Scientist: The target is a DUF4437 domain-containing protein from Corallococcus: MKTLSKFAAALVVVSAFGLATAKGKTEAAAFQQTAYDKLTWTEMMPGGPSVHVLWGDMKKGPYALLMKFPAGFDSGPHTHSADYHGVLVKGRMTNTSDGAAPAGAVEAGSTWDQPGKMVHRNQCAPESECVMLIAQDKPFDFAPAKAK

The starting design is a 94-residue minibinder: KGIRALFDGNNQLVEVSTTSDDPRDRRYARRMQRVIRELLEDADEEERRIARMYTYMALFLFLDGDEDLDDEEEDEEFERMLRRLRRVYRDRRR

Predicted structure:
């Protein structure tokens, strides 16, 4: 962005060569490993989710990233345009989706597939932060939806 | 661009501002502020909380761009973001 710098600078702290601001490495060909406590995070909103892009481009797709919710964070009801696939890496979460039977909280190692355009809600348990891996073929987006 | 939105504890929009000296960035901030204030008119508490979240997500995606857009292309991308913001707010209202 030729004239847009300051909010991008907060997001650009994500260390990537090439074109990425909140993106992971798009040109990594060699083995690389990063300890969990050395990961860098880009906030999507104050007091809310942050991300660490593993590969790809969130704006265009495809991509994979880690998303971190503070303890007790509640996304509220929302949709995405496209399907995504999730894996809970850390913490305990409740994921609810319209049209599915209610389910209790799940622990790290649990997976889910979230259909696009379906209203859903993600809630991180209050005991610890939650980290999830998100993989999606299409661009990331987010649209608020009506609450039940 | 240095564009940021600030909301108060009731999720009312305080301002959209920029620290950039670029007149384009100042115009973007003023225009975004006007649009968000219009969308928050008559919003209840839950609607304001959701609007805050969506505003930050839209800004995150707009500012995440690291493409070499010329000024006209950048203006078009900004306006596209605002149109999406208006549409999403209307679609979620009763």
């Amino acid at each position: 962005m030729k004239t847009l710098s300051k909010f991008a600078a907060a997001l650009v702290v994500v260390s990537a060569f090439g074109l990425a601001t909140a993106k992971g490495k798009t040109e990594a060909a060699a083995f690389q490993q990063t300890a969990y406590d050395k990961l860098t995070w880009t906030e999507m909103m104050p007091g809310g989710p942050s991300v660490h892009v593993l590969w790809g481009d969130m704006k265009k797709g495809p991509y994979a990233l880690l998303m971190k919710f503070p303890a007790g964070f509640d996304s509220g009801p929302h949709t995405h345009s496209a399907d995504y696939h999730g894996v809970l890496v850390k913490g305990r979460m409740t994921n609810t989706s319209d049209g599915a039977a209610p389910a209790g909280a799940v622990e790290a190692g649990s997976t889910w597939d979230q259909p696009g355009k379906m209203v859903h809600r993600n809630q991180c348990a209050p005991e610890s932060e939650c980290v999830m891996l998100i993989a999606q073929d299409k661009p990331f987006d987010f649209a608020p939806a009506k609450a039940k | 661009k240095g564009i940021r939105a600030l909301f108060d504890g009731n999720n009312q929009l305080v301002e959209v501002s920029t620290t950039s000296d670029d007149p384009r960035d100042r115009r973007y901030a003023r225009r975004m502020q006007r649009v968000i204030r219009e969308l928050l008119e008559d919003a209840d508490e839950e609607e304001r909380r959701i609007a805050r979240m969506y505003t930050y997500m839209a800004l995150f995606l707009f500012l995440d761009g690291d493409e070499d857009l010329d000024d006209e292309e950048e203006d078009e991308e900004f306006e596209r973001m605002l149109r999406r913001l208006r549409r999403v707010y209307r679609d979620r209202r009763r």

Where does it sit?

Colleague: The binder's second helix lies across mostly loop residues of the target, including Met44, Met45, Pro46, Phe140, Phe142 and Pro144. Its third helix also reaches target Pro144. All structures and binding outcomes here are computed, and none is measured.

Scientist: Each variant is built on the best design so far, the incumbent, and compared with it. What does the binder's Tyr28Arg/Arg49Asn do?

Colleague: Tyr28 in helix 1 has no lasting target contact, and Arg49 in helix 2 grazes target Asp74. The variant comes out about level in the prediction, so the start remains the incumbent. The binder shifts, and neither new residue engages the target, suggesting that the graze is worth little.

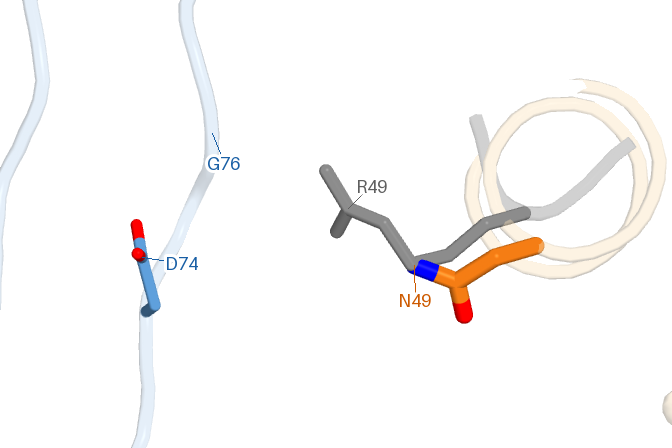
Binder mutation Arg49Asn is shown with the old side chain gray, the new one orange, and target Asp74 and Gly76 blue. Each close-up shows one of several predicted models, with close polar atoms joined by dashes; the discussion ignores those that don't recur across predictions.

Scientist: And Phe62Met?

Colleague: Phe62 belongs to helix 2 but has no steady partner on the target. The modelled interaction hardly changes. The binder repositions, and methionine finds no partner either.

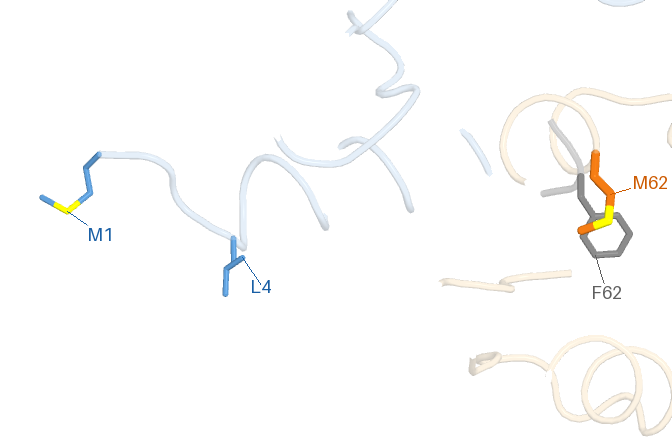
Phe62Met is shown with target Met1 and Leu4.

Scientist: What about Lys1Arg?

Colleague: Lys1, at the binder's tip, makes no regular contact. This variant comes out behind in the prediction and is dropped. Its placement is uncertain, and the contacts do not explain the loss.

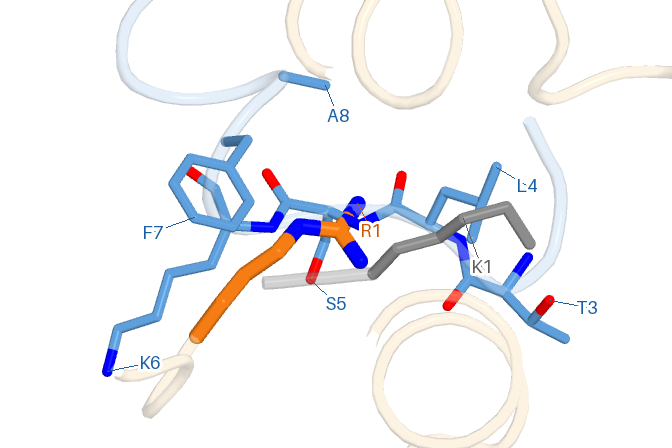
Lys1Arg is overlaid on the incumbent's pose, beside target Thr3 through Ala8.

Scientist: How does Asp25Glu/Met57Ile fare?

Colleague: Asp25 in helix 1 is outside the interface, while Met57 in helix 2 rests against target Met44, Phe140 and Phe142. The prediction is roughly a tie, so the incumbent stays. In a shifted pose, Glu25 remains free and Ile57 keeps only Phe142. A shorter, branched hydrophobic side chain seems tolerable here.

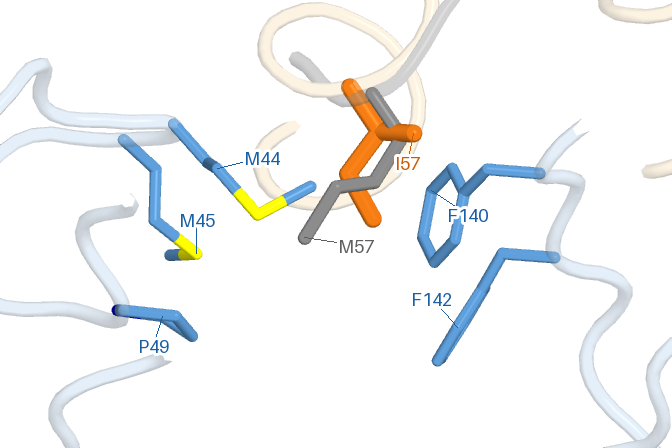
Met57Ile is shown with target Met44, Met45, Phe140 and Phe142.

Scientist: And Phe60Glu/Asp68Thr?

Colleague: Phe60 in helix 2 nestles among target Thr42, Met44, Val51 and Met58, while the binder's loop residue Asp68 has no stable contact. The modelled interaction gets weaker, and no reliable pose emerges. Burying a charge in that largely nonpolar patch is probably costly, though the two mutations are not separated.

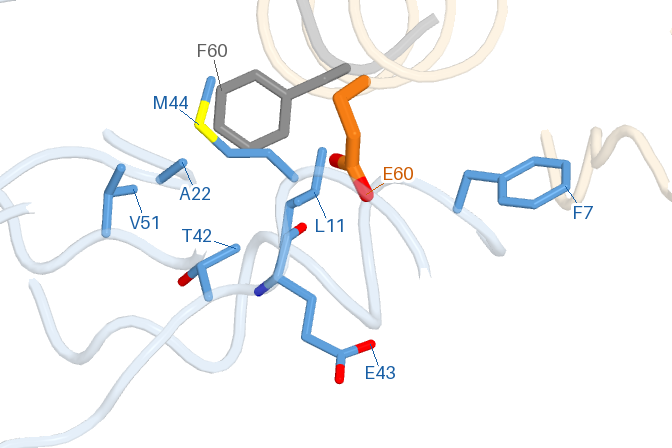
Phe60Glu is overlaid on the incumbent's pose, near target Thr42, Glu43, Met44 and Val51.

Scientist: What happens with Gly2Leu?

Colleague: Gly2, in the binder's opening loop, has no hold on the target. Predicted binding stays much the same. Leucine gains no lasting contact, so its extra nonpolar surface apparently goes unused.

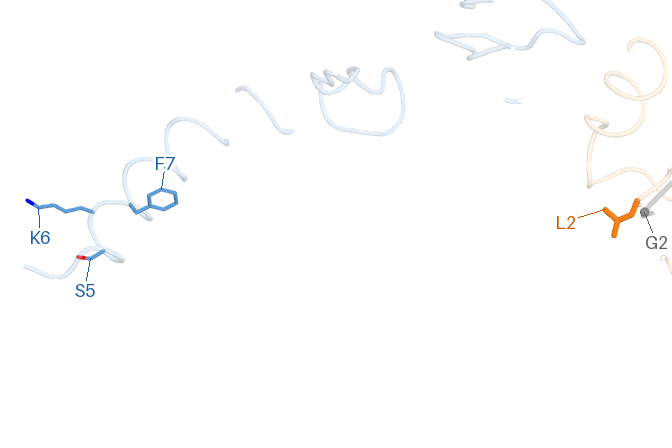
Gly2Leu is shown with target Ser5, Lys6 and Phe7.

Scientist: And Arg4Ile/Tyr56Met?

Colleague: Arg4 in the binder's first strand is outside the interface, whereas Tyr56 in helix 2 lies against target Met45 and Pro46. The pair falls behind in the prediction and cannot be placed with confidence. Aromatic rings stack well on proline, so losing the ring may be the cause, but Arg4Ile could contribute.

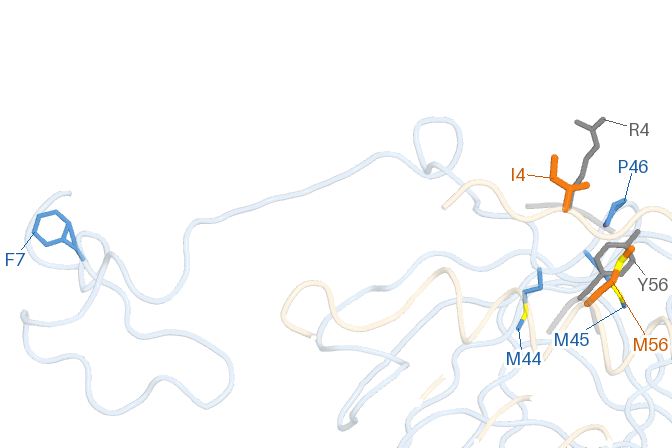
Tyr56Met and Arg4Ile are shown with target Phe7, Met44, Met45 and Pro46.

Scientist: What does Asp70His do?

Colleague: Asp70 sits in a binder loop without a target partner. The modelled interaction is essentially unchanged. The binder moves, but histidine picks up no steady contact.

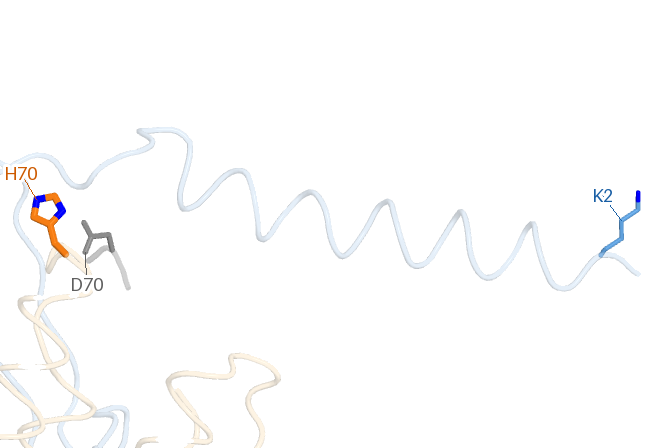
Asp70His is shown with target Lys2.

Scientist: And Gly2Leu/Ile3Leu?

Colleague: These positions, where the binder's opening loop enters its first strand, make no persistent contact. The variant draws level in the prediction and is not kept. The pose changes, with neither leucine joining the interface.

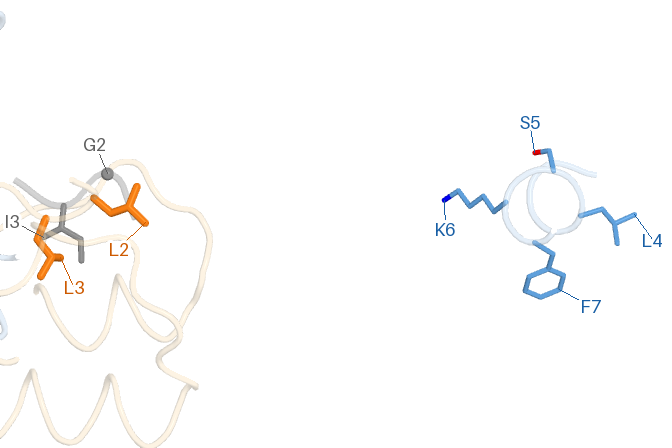
Gly2Leu and Ile3Leu are shown with target Leu4 through Phe7.

Scientist: What about Tyr56Leu?

Colleague: This replaces only the ring lying on target Met45 and Pro46. The modelled interaction gets weaker, leaving no trustworthy pose. Leucine and methionine are both hydrophobic, yet neither variant matches tyrosine, so this spot probably needs its broad, flat shape.

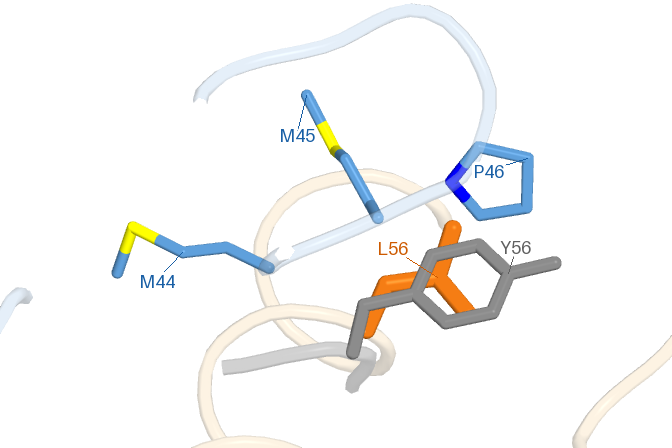
Tyr56Leu is shown with target Met44, Met45 and Pro46.

Scientist: And Lys1Ala/Glu74Gln?

Colleague: Neither Lys1 nor Glu74, in helix 3, holds on to the target. Removing both charges leaves predicted binding about where it was. The binder settles differently, and both replacements stay unengaged.

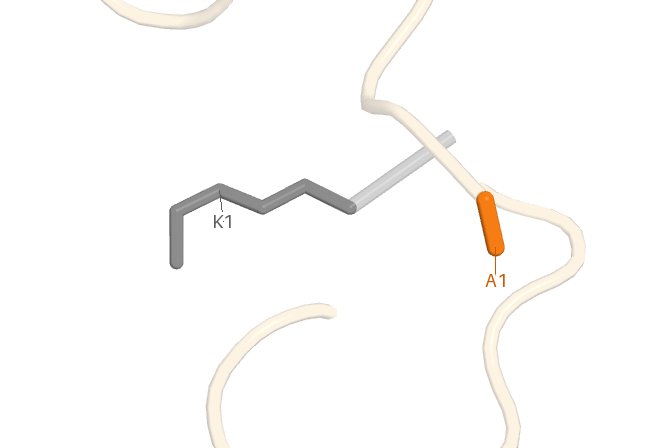
Lys1Ala is shown with the old binder overlaid on the new pose and no target residue close enough to draw.

Scientist: How about Arg4Leu/Glu67Gln?

Colleague: Arg4 has no partner, and the binder's loop residue Glu67 just brushes target Lys59. It is another near tie in the prediction, so the start is still the incumbent. The pose moves, and neither new residue keeps a contact. Arg4 thus appears dispensable, which points further toward position 56 in Arg4Ile/Tyr56Met.

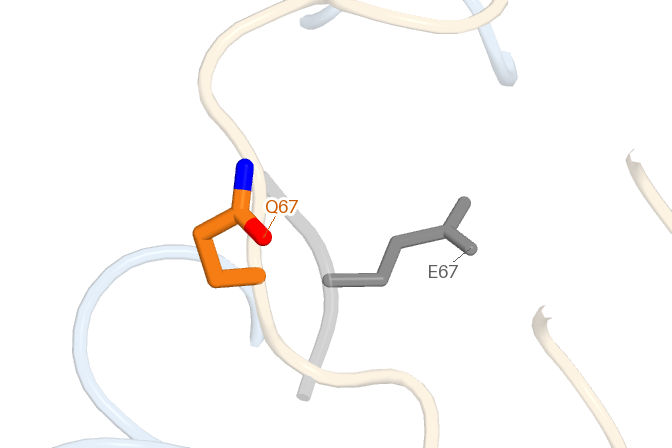
Glu67Gln is shown with the old binder overlaid on the new pose and no target residue within drawing range.

Scientist: And Phe60Trp/Leu63Phe?

Colleague: Both enlarge helix 2 side chains. Phe60 occupies the patch around target Met44, Val51 and Met58, while Leu63 has no regular contact. The variant comes out behind in the prediction, with its placement unresolved. Tryptophan may be too bulky for the patch, although Leu63Phe could also be responsible.

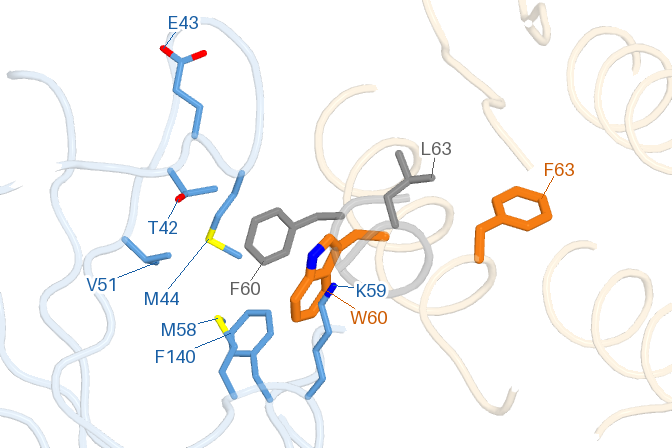
Phe60Trp and Leu63Phe are shown with target Thr42, Met44, Val51, Met58 and Phe140.

Scientist: What does Asp64Gly/Arg92Tyr do?

Colleague: Asp64 in helix 2 sits near target Asp57, another negative charge, and Arg92 in helix 3 skims target Lys146. The modelled interaction gets much stronger, and this becomes the incumbent. Tyr92 lies along target Pro144, Ala145 and Lys146, with a backbone hydrogen bond to that lysine, while Gly64 lightly touches target Lys59. As the binder shifts, its Arg84 gains a salt bridge to target Asp141 and its Tyr54 loses target Pro144. Relieved repulsion and new ring packing may both help, but this variant cannot divide the credit.

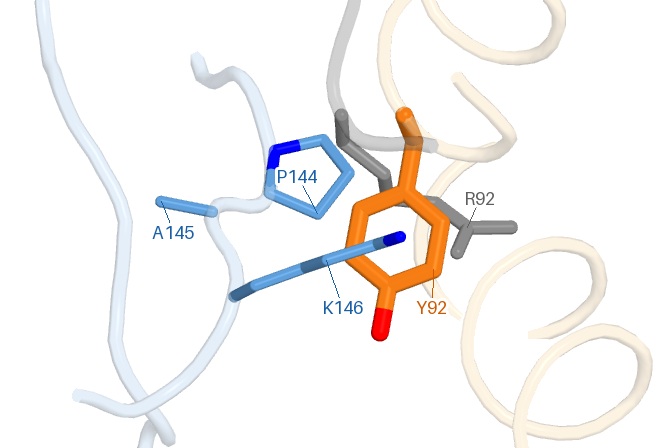
Arg92Tyr is shown with target Pro144, Ala145 and Lys146.

Scientist: And Val88Thr on that background?

Colleague: Val88 in helix 3 leans on target Ala143 and Pro144. Predicted binding barely moves, so valine stays. Threonine keeps both contacts, probably because it has a similar branched shape, and binder Tyr54 regains target Pro144.

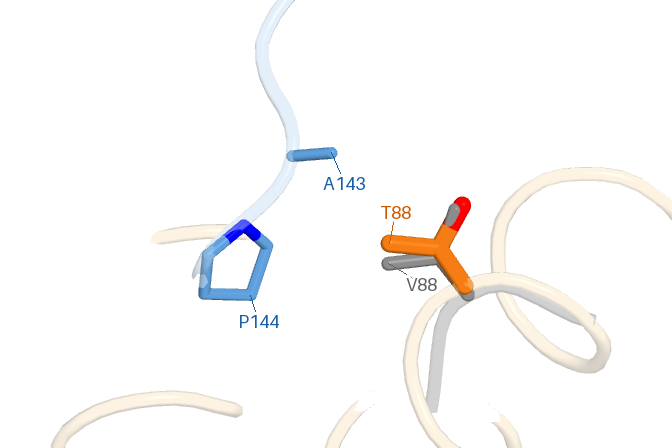
Val88Thr is shown with target Ala143 and Pro144.

Scientist: What about Tyr54Leu?

Colleague: In the incumbent, Tyr54 in helix 2 rests on target Phe142. The variant comes out far ahead in the prediction and takes over. Leu54 meets target Pro144 instead, and binder Met53 reaches that proline too. Meanwhile, binder Val88 loses the proline, Tyr92 loses its backbone hydrogen bond, and Glu67 approaches the like-charged target Asp57. Tyrosine touches Pro144 in the Val88Thr variant without benefit, so that contact alone is an unlikely explanation. The smaller leucine may let the helix fit more snugly.

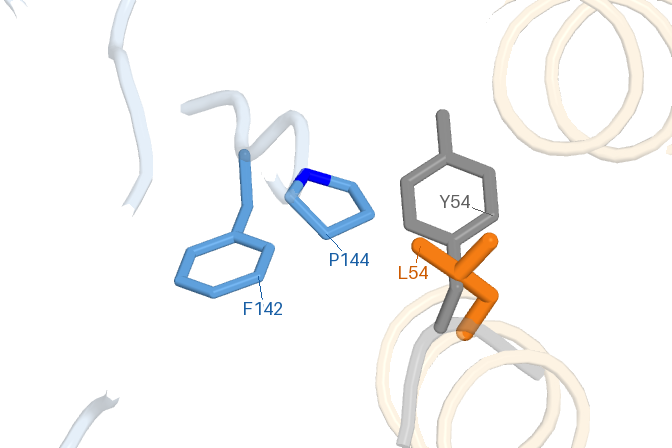
Tyr54Leu is shown with target Phe142 and Pro144.

Scientist: And Glu77Arg?

Colleague: Glu77 in helix 3 forms a salt bridge with target Lys59. With the charge reversed, the modelled interaction gets weaker, so glutamate stays. Arginine only grazes the lysine. Losing the attraction probably explains the drop, even though binder Glu67 no longer crowds target Asp57.

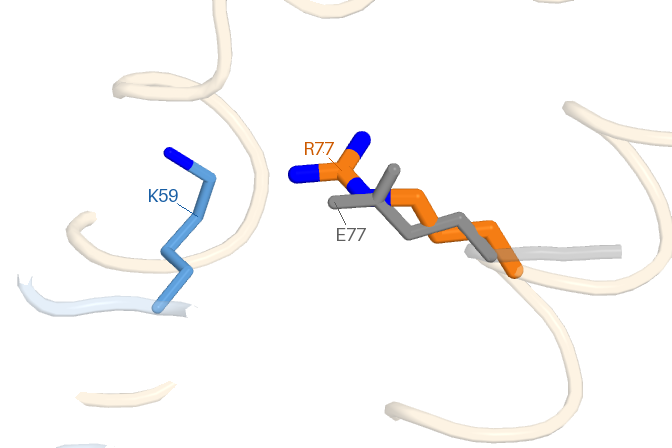
Glu77Arg is shown with target Lys59.

Scientist: What does Tyr92Arg do?

Colleague: It restores the starting residue where tyrosine covers target Pro144, Ala145 and Lys146. This lands far behind in the prediction. Arginine touches the same residues and hydrogen bonds to the Ala145 backbone, and binder Arg94 adds a backbone hydrogen bond to Lys146. However, Arg92 puts a positive charge beside that lysine. Repulsion and the missing ring likely outweigh the added bonds, which supports a role for Tyr92 in the earlier gain.

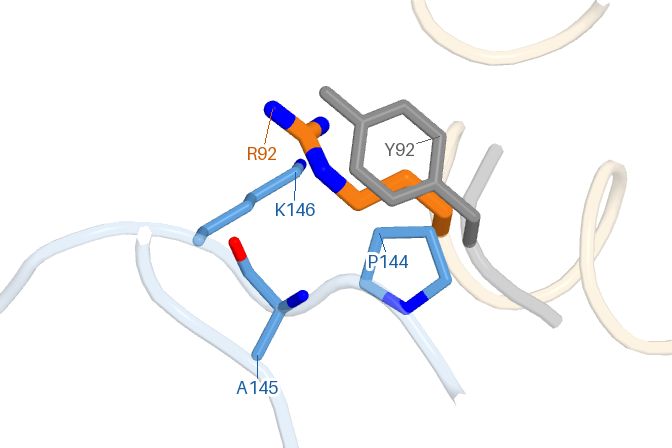
Tyr92Arg is shown with target Pro144, Ala145 and Lys146.

Scientist: Which design ranks highest overall?

Colleague: Tyr54Leu/Asp64Gly/Arg92Tyr, which is far ahead of the start in the prediction and has a confidently modelled interface: KGIRALFDGNNQLVEVSTTSDDPRDRRYARRMQRVIRELLEDADEEERRIARMLTYMALFLFLGGDEDLDDEEEDEEFERMLRRLRRVYRDYRR

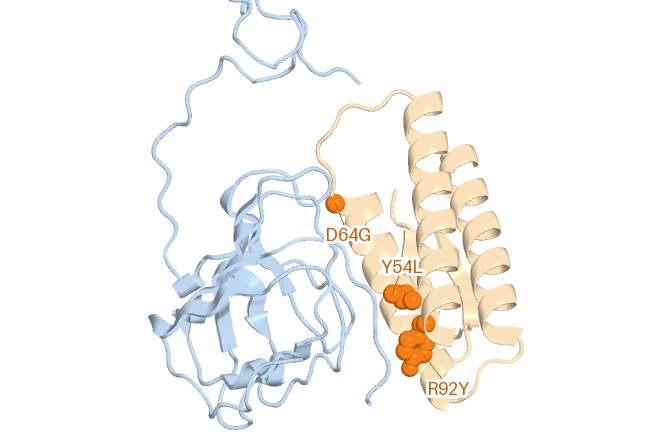
The final complex is shown with the target pale blue, the binder pale orange, and side chains that differ from the start as orange spheres.

Scientist: So what does this target want from a binder?

Colleague: The predictions favor a hydrophobic face on helix 2, with Tyr56 on target Met45 and Pro46, and Phe60 in the patch around target Met44, Val51 and Met58. Binder Ile50, Met53, Met57 and Leu61 fill out that face, with leucine preferred to tyrosine at 54, beside target Pro144. On helix 3, they favor tyrosine at 92 along target Pro144 to Lys146, and accept valine or threonine at 88. Complementary charges complete the interface, pairing binder Glu77 with target Lys59 and binder Arg84 with target Asp141.

They disfavor arginine at binder positions 77 and 92, next to target lysines, and losing the ring at 56. Less certainly, because the evidence comes from paired mutations, they argue against charge or extra bulk at 60 and an acid at 64. Mutations away from the interface bring no predicted gain.